Refining an antibody against an HPr domain-containing protein

Our target, an HPr domain-containing protein from Leptotrichiaceae, is represented by this sequence: MKSIKLKIKNEQGLHARPSTKFVNFTENFNGDISVIANGERVDGKNIMGLMLLSLGLGDEFVVEANSITGNEKDEIDILSKLKNLVEVLKFNE

Our starting binder is an antibody Fv, made of heavy chain (HC) and light chain (LC) variable domains: VH: QVQLVQSGAEVKKPGASVKVSCKASGYTFTDNIAHWVRQAPGQGLEWVGWIAIDPDLAFYAQKFRGRVTMTRDTSISTAYMELSRLRSDDTAVYYCAREDGYSPRNPFLYWGRGTLVTVSS VL: QAVLTQPPSVSGAPGQRVTISCTGSSSNSGGVFRVHWYQQLPGTAPKLLIYGNSNRHSGVPDRFSGSKSGTSASLAITGLQAEDEADYYCQSISFSSMSHVFGGGTQLTVL

A model of the two together, with the target as the first chain:
Amino acid sequence: MKSIKLKIKNEQGLHARPSTKFVNFTENFNGDISVIANGERVDGKNIMGLMLLSLGLGDEFVVEANSITGNEKDEIDILSKLKNLVEVLKFNE
Amino acid sequence: QVQLVQSGAEVKKPGASVKVSCKASGYTFTDNIAHWVRQAPGQGLEWVGWIAIDPDLAFYAQKFRGRVTMTRDTSISTAYMELSRLRSDDTAVYYCAREDGYSPRNPFLYWGRGTLVTVSS
Amino acid sequence: QAVLTQPPSVSGAPGQRVTISCTGSSSNSGGVFRVHWYQQLPGTAPKLLIYGNSNRHSGVPDRFSGSKSGTSASLAITGLQAEDEADYYCQSISFSSMSHVFGGGTQLTVL
């Protein structure tokens, strides 16, 4: 299992469109993706759960990737893609 | 100025369906989530569900799944809630409420005046 | 099913302080998450008072304040006035039911 801490960079935060883009990356990951913020843990493949966290500009959260086969390269690869989506591309918003 | 204008009061028989509309003006319709909240006479507020406008995604409270459908028409900036197989205990004022799409951690900031739906035989 | 518990009613004389509690289930997150407060005057839609636990919405008097501690949140009204007579609702998120939830509401009477 690998994890990364990310920060919201887009002004509207983790609303419906960003949550959908996030899940487009995670839905086919062979394993579990968890998002942790403010003591709450949600499934990183669940759009509704991501939206309910109500994360806004400047908020931090942790993503955990746990490959079902224990493949650390796959875990690092998905977390790198999510970091680019969240912090570099700012969900393209 | 932000405004939410709801359709007029409805009287329905048990087993029927009702569709309530909520037209928005004064802000970008597609950047927002529309919530539906109901209040039976003399009772508290009850969340029914929400629809994100773009992408078109709707989520419903478990109590209403299978009976409620939320849709929207972006060409006229209008959100809809349809409730089917009405029962007398569905009699309530149905509010639309909108988040401020530019504020993180979003309260229900804008409210319509409500639509009274009365279900009686 | 997630429940936010509020007292059904509270009362106070003009000038007094009242508090309204909003308590969630005892869970690891403290039972409440990012609480908002609404005032509902008779025959009207609810209106926002407090958002994000403690932030006053624009135009809300300083005598209204919100706080959160552990499994509960609180709305305090100081310098109670006759026009404060209304119903008050807390609202939060339930991750167990994946929904927004309102408290049952509190009827405030000004004596």
């Amino acid at each position: 299992m690998k994890s990364i801490k990310l920060k919201i960079k887009n002004e509207q935060g983790l609303h419906a469109r960003p949550s959908t883009k996030f899940v487009n990356f995670t839905e086919n990951f062979n394993g579990d993706i968890s998002v942790i913020a403010n003591g709450e843990r949600v499934d990183g493949k669940n759009i509704m759960g991501l939206m309910l966290l109500s994360l806004g500009l400047g908020d931090e959260f942790v993503v955990e990737a746990n490959s079902i086969t224990g493949n650390e390269k796959d875990e690092i690869d998905i977390l790198s893609k999510l970091k680019n989506l969240v912090e570099v591309l700012k969900f393209n918003e | 100025q932000v405004q939410l204008v709801q359709s007029g009061a409805e009287v329905k028989k048990p087993g029927a369906s009702v569709k309530v509309s909520c037209k928005a003006s004064g802000y970008t319709f597609t950047d927002n989530i529309a919530h539906w909240v109901r209040q039976a006479p003399g009772q508290g507020l009850e969340w029914v569900g929400w629809i994100a406008i773009d992408p078109d995604l709707a989520f419903y409270a478990q109590k209403f799944r299978g009976r409620v459908t939320m849709t929207r028409d972006t060409s006229i900036s209008t959100a809809y809630m349809e409730l089917s197989r009405l029962r007398s205990d569905d009699t309530a004022v149905y509010y639309c409420a909108r988040e401020d799409g530019y504020s993180p951690r979003n309260p229900f900031l804008y409210w319509g005046r409500g639509t009274l739906v009365t279900v009686s035989s | 099913q997630a429940v936010l518990t509020q007292p059904p009613s509270v009362s106070g004389a003009p000038g007094q302080r009242v508090t309204i509690s909003c308590t969630g289930s005892s869970s690891n997150s403290g039972g409440v998450f990012r609480v908002h407060w609404y005032q509902q005057l008779p025959g009207t839609a609810p209106k926002l008072l407090i958002y994000g636990n403690s932030n006053r919405h624009s135009g809300v008097p300083d005598r209204f304040s919100g706080s959160k501690s552990g499994t509960s949140a609180s709305l305090a009204i100081t310098g109670l006035q006759a026009e404060d007579e209304a119903d008050y609702y807390c609202q939060s998120i339930s991750f167990s039911s994946m929904s927004h939830v309102f408290g049952g509401g509190t009827q405030l009477t000004v004596l």

The site centres on a hydrophobic, helical stretch of the target: I47, M48, G49, M51, L52 and L53. Around it lie polar target residues, with Q12, H15, R17 and D59 toward the HC, and N38 and E40 toward the LC. Binder residues always carry a chain label here, and numbering runs sequentially along each chain rather than by an antibody scheme.

Every structure and every change in binding we discuss is computed, not measured. We compare each mutant with the baseline, meaning the best design so far.

1. LC I93, in CDR-L3, rests against target L52. Is LC I93→Y deleterious to predicted binding? Yes, severely, and the baseline stands. The mutant cannot be placed on the target with any confidence, so we have no new contacts to read. A reasonable guess is that the space beside L52 is too tight for an aromatic ring.

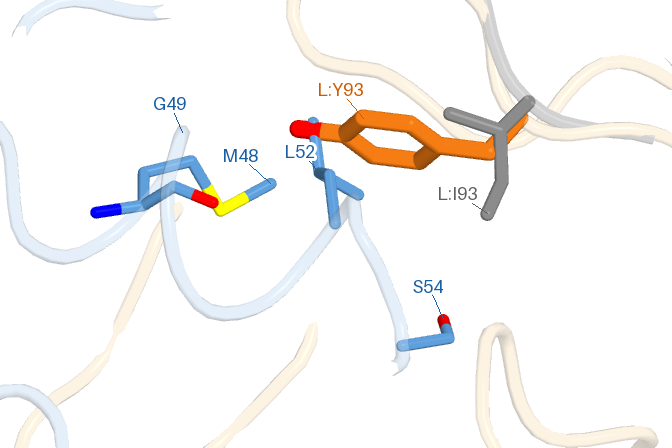
LC I93→Y is laid onto the earlier pose, with the old side chain gray, the new one orange, and target M48, G49, L52 and S54 blue. Each close-up shows one of several predicted models, with close polar atoms joined by dashes; the description keeps to bonds found in a majority of the models.

2. HC R105, in CDR-H3, forms a salt bridge with target D59. With HC R105→H, is predicted binding increased, decreased or unchanged? About unchanged, so arginine stays. Histidine gives up the salt bridge and only grazes target S54. That charge pair probably contributes little, as often happens where water competes for both partners.

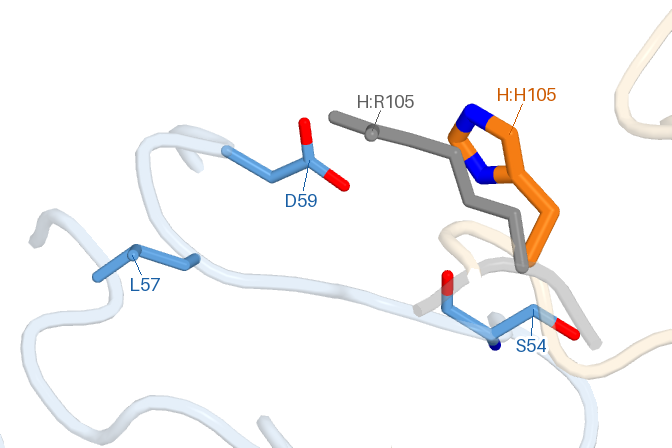
HC R105→H is shown with target S54, L57 and D59.

3. LC M98, in CDR-L3, lies across target M48, G49 and L52. Does LC M98→N leave predicted binding intact? No, it impairs binding, and we keep methionine. Asparagine reaches only M48, and the hydrogen bond from LC S29 to target E40 also disappears. A short polar amide seems a poor substitute for a long, flexible side chain on this greasy surface.

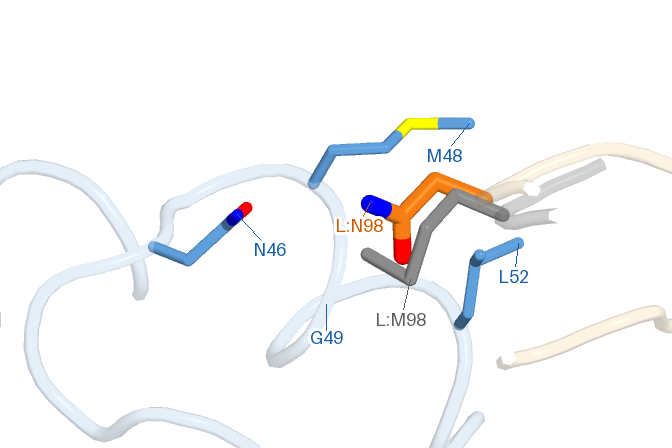
LC M98→N is shown with target N46, M48, G49 and L52.

4. HC L57, in CDR-H2, leans on target I47. Is HC L57→Y deleterious to modelled binding? Yes, strongly, so leucine remains. Tyrosine still meets I47, and the contacts do not explain the loss. The larger, more rigid ring may simply be hard to accommodate.

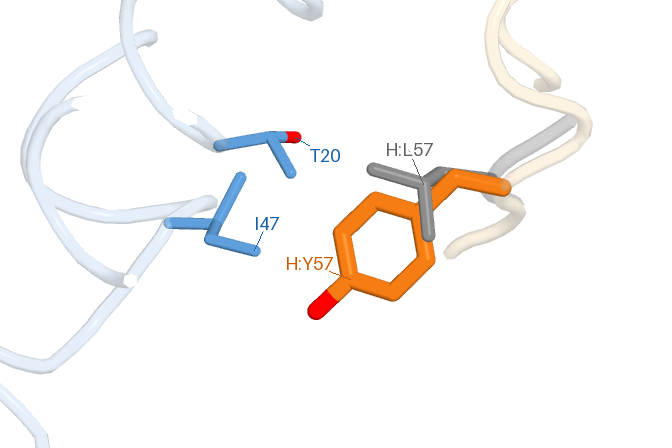
HC L57→Y is shown with target T20 and I47.

5. LC S29, in CDR-L1, donates a hydrogen bond to target E40. Would you expect LC S29→H to raise binding, lower it or leave it alone? The prediction hardly moves, and serine stays. Histidine loses the bond and merely brushes E40, which suggests that this particular bond is dispensable.

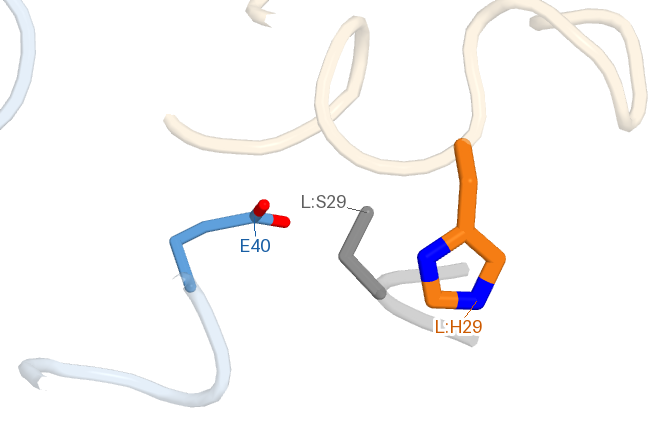
LC S29→H is shown beside target E40, with the old binder laid onto the new pose.

6. LC F33, also in CDR-L1, sits against target N38, E40 and L53. Does LC F33→Y leave predicted binding intact? Yes, and it improves it, making this mutant the baseline. Tyrosine keeps those contacts and adds hydrogen bonds to N38 and the backbone of L53. The gain likely comes from the hydroxyl, which finds polar partners while the ring goes on covering the same surface.

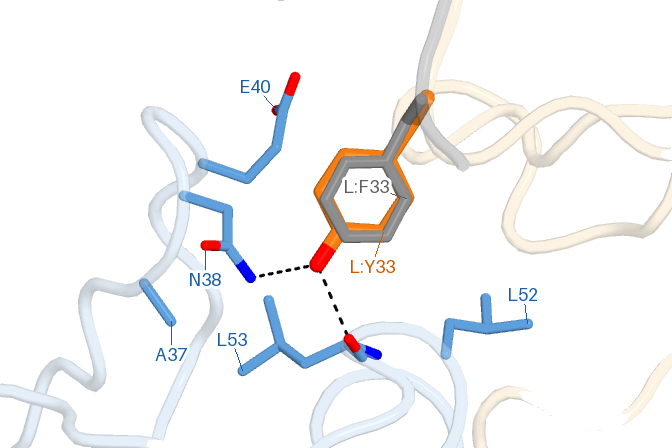
LC F33→Y is shown with target N38, E40 and L53.

7. Return to LC I93 and its contact with target L52. Is LC I93→V deleterious to predicted binding? No, it is advantageous, and valine joins LC Y33 in the baseline. It still touches L52, while contacts shift elsewhere: HC I33 meets target H15, HC E99 hydrogen-bonds to that histidine, and HC Y102 reaches target E11. Meanwhile HC P104 leaves target G56 and LC M98 leaves L52. A smaller side chain may let the whole Fv settle more comfortably, which would also fit the heavy loss with tyrosine here.

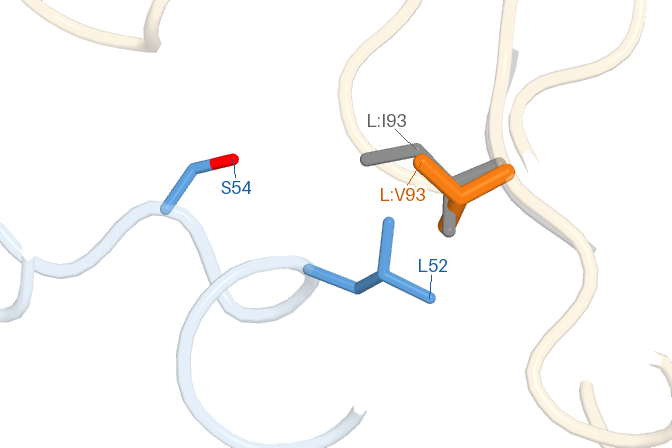
LC I93→V is shown with target L52 and S54.

8. HC N106, in CDR-H3, makes only glancing contact with target H15 and S54. After HC N106→R, is computed binding increased, decreased or unchanged? Essentially unchanged, so the baseline holds. Arginine lies against H15 and hydrogen-bonds to the backbone of target M51, but HC E99 loses its bond to H15. The gains and the loss may roughly cancel.

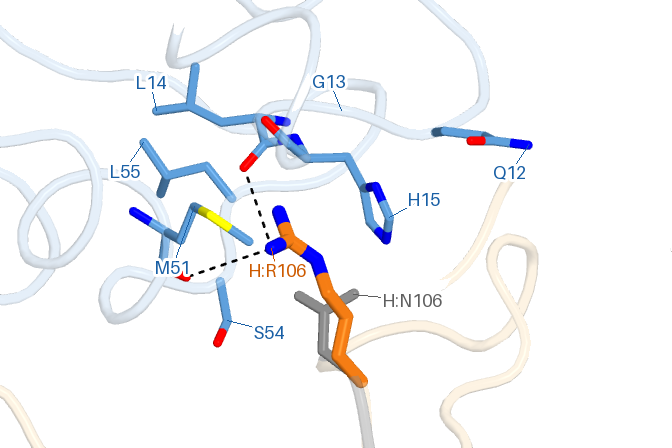
HC N106→R is shown with target H15, M51 and S54.

9. In CDR-H1, HC D31 hydrogen-bonds to target Q12 and sits near the like charge of target E93. In CDR-H2, HC W50 covers target M48 and M51, HC L57 touches I47, and HC F59 touches I47 and M48. Do HC D31→Y, HC W50→R, HC L57→M and HC F59→L together leave predicted binding intact? No, they impair it greatly, and none is kept. HC Y31 now meets H15, HC M57 meets I47 and M48, and HC L59 meets M48 and L52, while HC R50 scarcely reaches M51 and L52. Among other shifts, framework residue HC W47 loses M48. Putting a charge in place of tryptophan over the hydrophobic patch is a natural suspect, but we cannot separate these replacements.

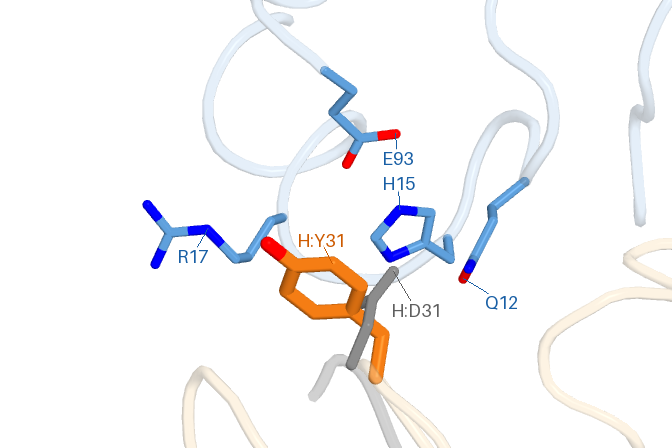
HC D31→Y is shown with target Q12, H15, R17 and E93.

10. LC G31, in CDR-L1, has no consistent contact with the target. Is LC G31→S deleterious to modelled binding? No, it is neutral, and glycine stays. Serine just skims target E40, so the position probably lies too far out for a small addition to matter.

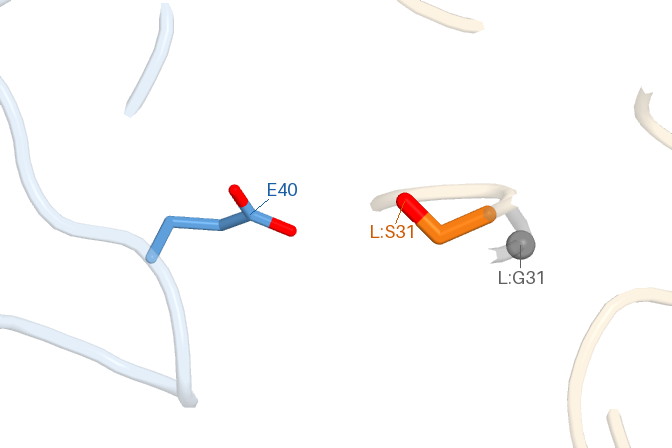
LC G31→S is shown with target E40.

11. HC A52, in CDR-H2, lightly touches target A16. Does HC A52→N increase predicted binding, decrease it or leave it unchanged? It decreases it, and we retain alanine. Asparagine presses more fully against A16, and HC P104 and LC M98 recover their earlier contacts. However, HC I33 and HC E99 let go of target H15, and HC R105 loses a hydrogen bond to the backbone of target S54. The extra bulk may nudge the Fv out of its preferred seat.

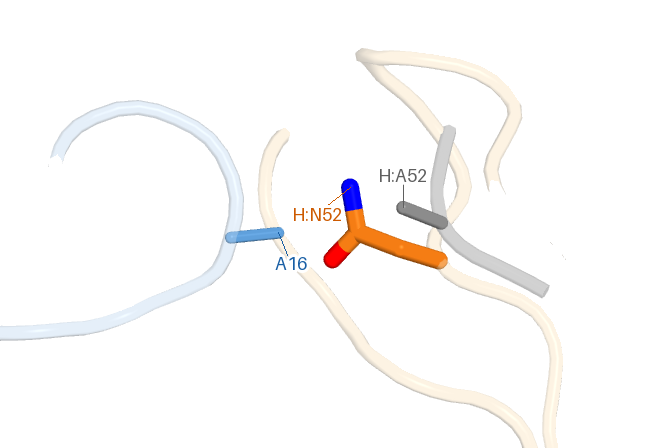
HC A52→N is shown with target A16.

12. LC Y33 nestles against target N38, E40 and L53, with hydrogen bonds to N38 and the L53 backbone. Does computed binding survive LC Y33→P intact? No, it weakens, so tyrosine remains. Proline makes no lasting contact, HC Y102 loses target E11 and Q12, and HC R105 loses its bond to S54. Removing the ring and hydroxyl is the likely cost, though proline may also distort the loop.

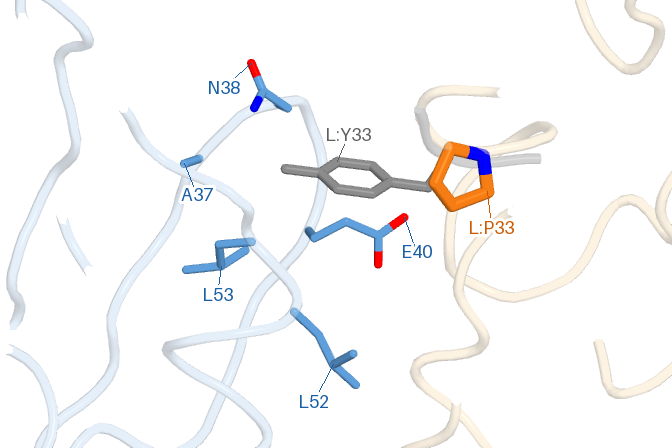
LC Y33→P is shown with target N38, E40 and L53.

13. LC H100, in CDR-L3, abuts target L52. Is LC H100→F deleterious to predicted binding? No, it is about neutral, and histidine stays. Phenylalanine touches target M48 as well as L52, and the HC G101 backbone gains a hydrogen bond to target Q12. Against that, HC Y102 loses E11 and HC R105 loses its bond to S54. Either ring appears to serve here.

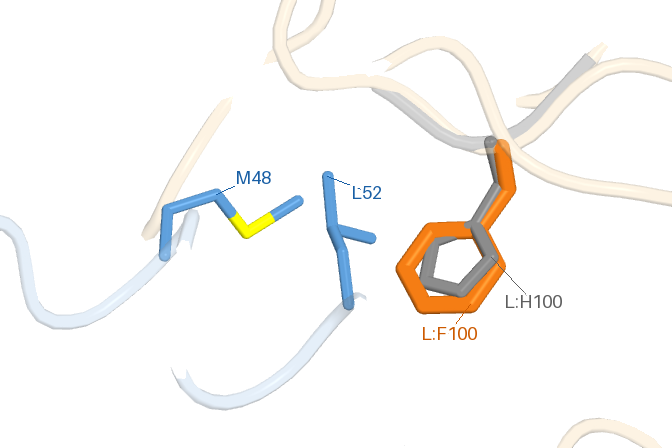
LC H100→F is shown with target M48 and L52.

14. HC I33, in CDR-H1, contacts target H15 and M51, and HC P55, in CDR-H2, contacts target A16 and R17. In CDR-H3, HC P104 has no stable partner, and HC N106 grazes H15 and S54. With HC I33→D, HC P55→L, HC P104→H and HC N106→R together, is predicted binding increased, decreased or unchanged? Increased, and all four enter the baseline. HC D33 only brushes M51, HC L55 keeps A16 and R17, HC H104 remains unengaged, and HC R106 lies against S54 while bonding to the M51 backbone. Elsewhere HC W50 gains target L52, HC F59 gains M51 and HC Y102 gains L14, although HC W47, HC L57 and HC E99 lose their contacts with M48, I47 and H15, respectively. Better seating of the aromatic rings may explain the gain. No single replacement earns the credit, and the arginine alone is neutral in mutant 8.

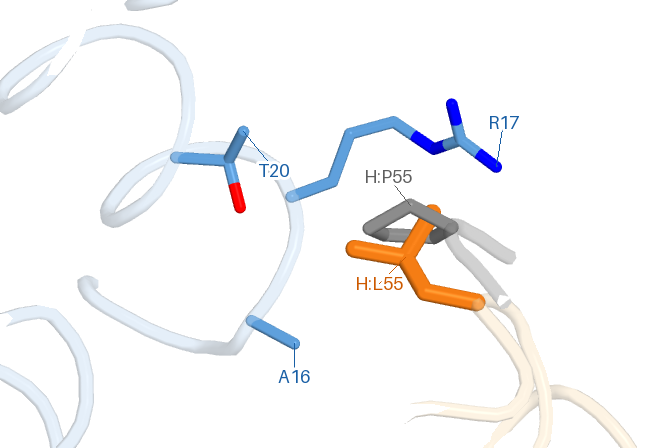
HC P55→L is shown with target A16, R17 and T20.

15. HC R106 now touches target S54 and hydrogen-bonds to the M51 backbone. Does HC R106→F leave modelled binding intact? No, it impairs binding, and arginine stays. Phenylalanine keeps S54 but cannot donate that bond, and HC Y102 loses target L14, H15 and S54. Since asparagine and arginine fare alike in mutant 8, this position may prefer a polar side chain that leaves HC Y102 undisturbed.

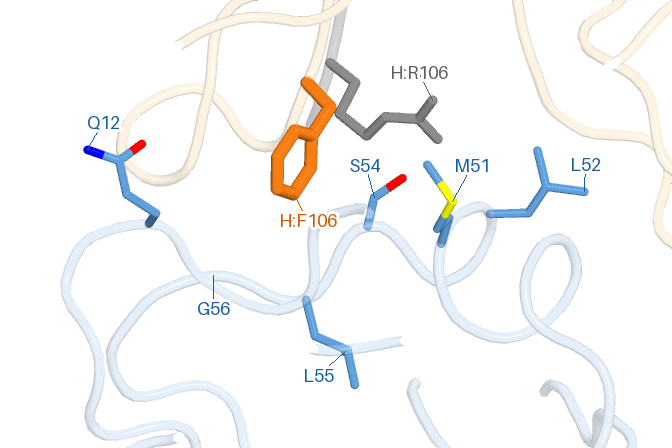
HC R106→F is shown with target M51, S54 and their neighbours.

16. In this baseline, HC A52 is just within reach of target A16 and M51. Is HC A52→G deleterious to predicted binding? Yes, deleterious, so we keep alanine. Glycine retains only a faint contact with A16. Target R17 gains a salt bridge with HC D31 and a hydrogen bond to the HC T30 backbone, and HC D33 bonds to the A16 backbone. Yet HC L55 loses A16 and R17, and HC Y102 loses L14. With asparagine also unfavorable, alanine's methyl may be just the size to hold the loop in place.

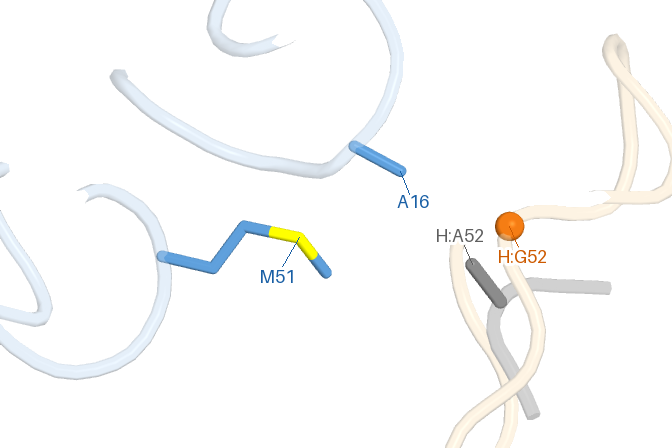
HC A52→G is shown with target A16 and M51.

The best design overall is mutant 14, which is predicted to bind far better than the start. It carries LC F33→Y, LC I93→V, HC I33→D, HC P55→L, HC P104→H and HC N106→R, and its interface is modelled with confidence.

Its sequence is: VH: QVQLVQSGAEVKKPGASVKVSCKASGYTFTDNDAHWVRQAPGQGLEWVGWIAIDLDLAFYAQKFRGRVTMTRDTSISTAYMELSRLRSDDTAVYYCAREDGYSHRRPFLYWGRGTLVTVSS VL: QAVLTQPPSVSGAPGQRVTISCTGSSSNSGGVYRVHWYQQLPGTAPKLLIYGNSNRHSGVPDRFSGSKSGTSASLAITGLQAEDEADYYCQSVSFSSMSHVFGGGTQLTVL

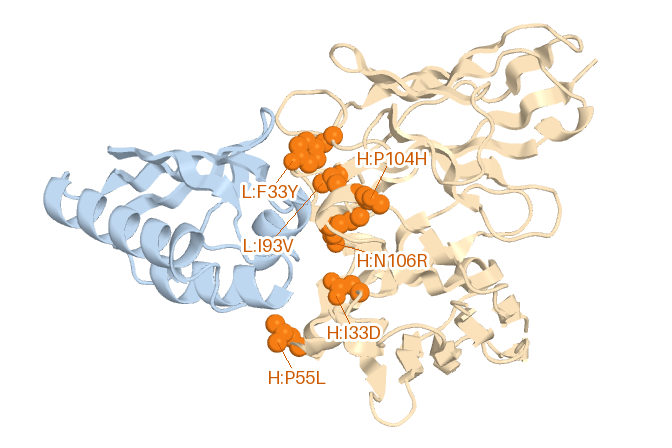
The whole final complex is shown with the target pale blue, the binder pale orange, and the side chains that differ from the start as orange spheres.

So what does this target want from a binder? The predictions favor a largely hydrophobic cover over target M48, M51, L52 and L53, built from rings at HC W50, HC F59 and LC F95, a long nonpolar side chain at LC M98, and a small one at LC V93. Histidine or phenylalanine serves at LC position 100. Around that core, they favor side chains that combine close contact with hydrogen bonding, most clearly LC Y33 at target N38 and L53. HC R106 plays a similar part in the company of its fellow replacements, while HC Y102 spreads over target L14, H15 and nearby residues, and HC D54 pairs with target R17. The polar contacts of HC R105 and LC S29 appear more negotiable.

The predictions disfavor tyrosine at LC position 93 or HC position 57, a short amide at LC position 98, proline at LC position 33, and phenylalanine at HC position 106. At HC position 52, they prefer alanine to both the larger and the smaller residue tried. A charge over the central methionines is suspect too, although that evidence comes only from a combined mutant.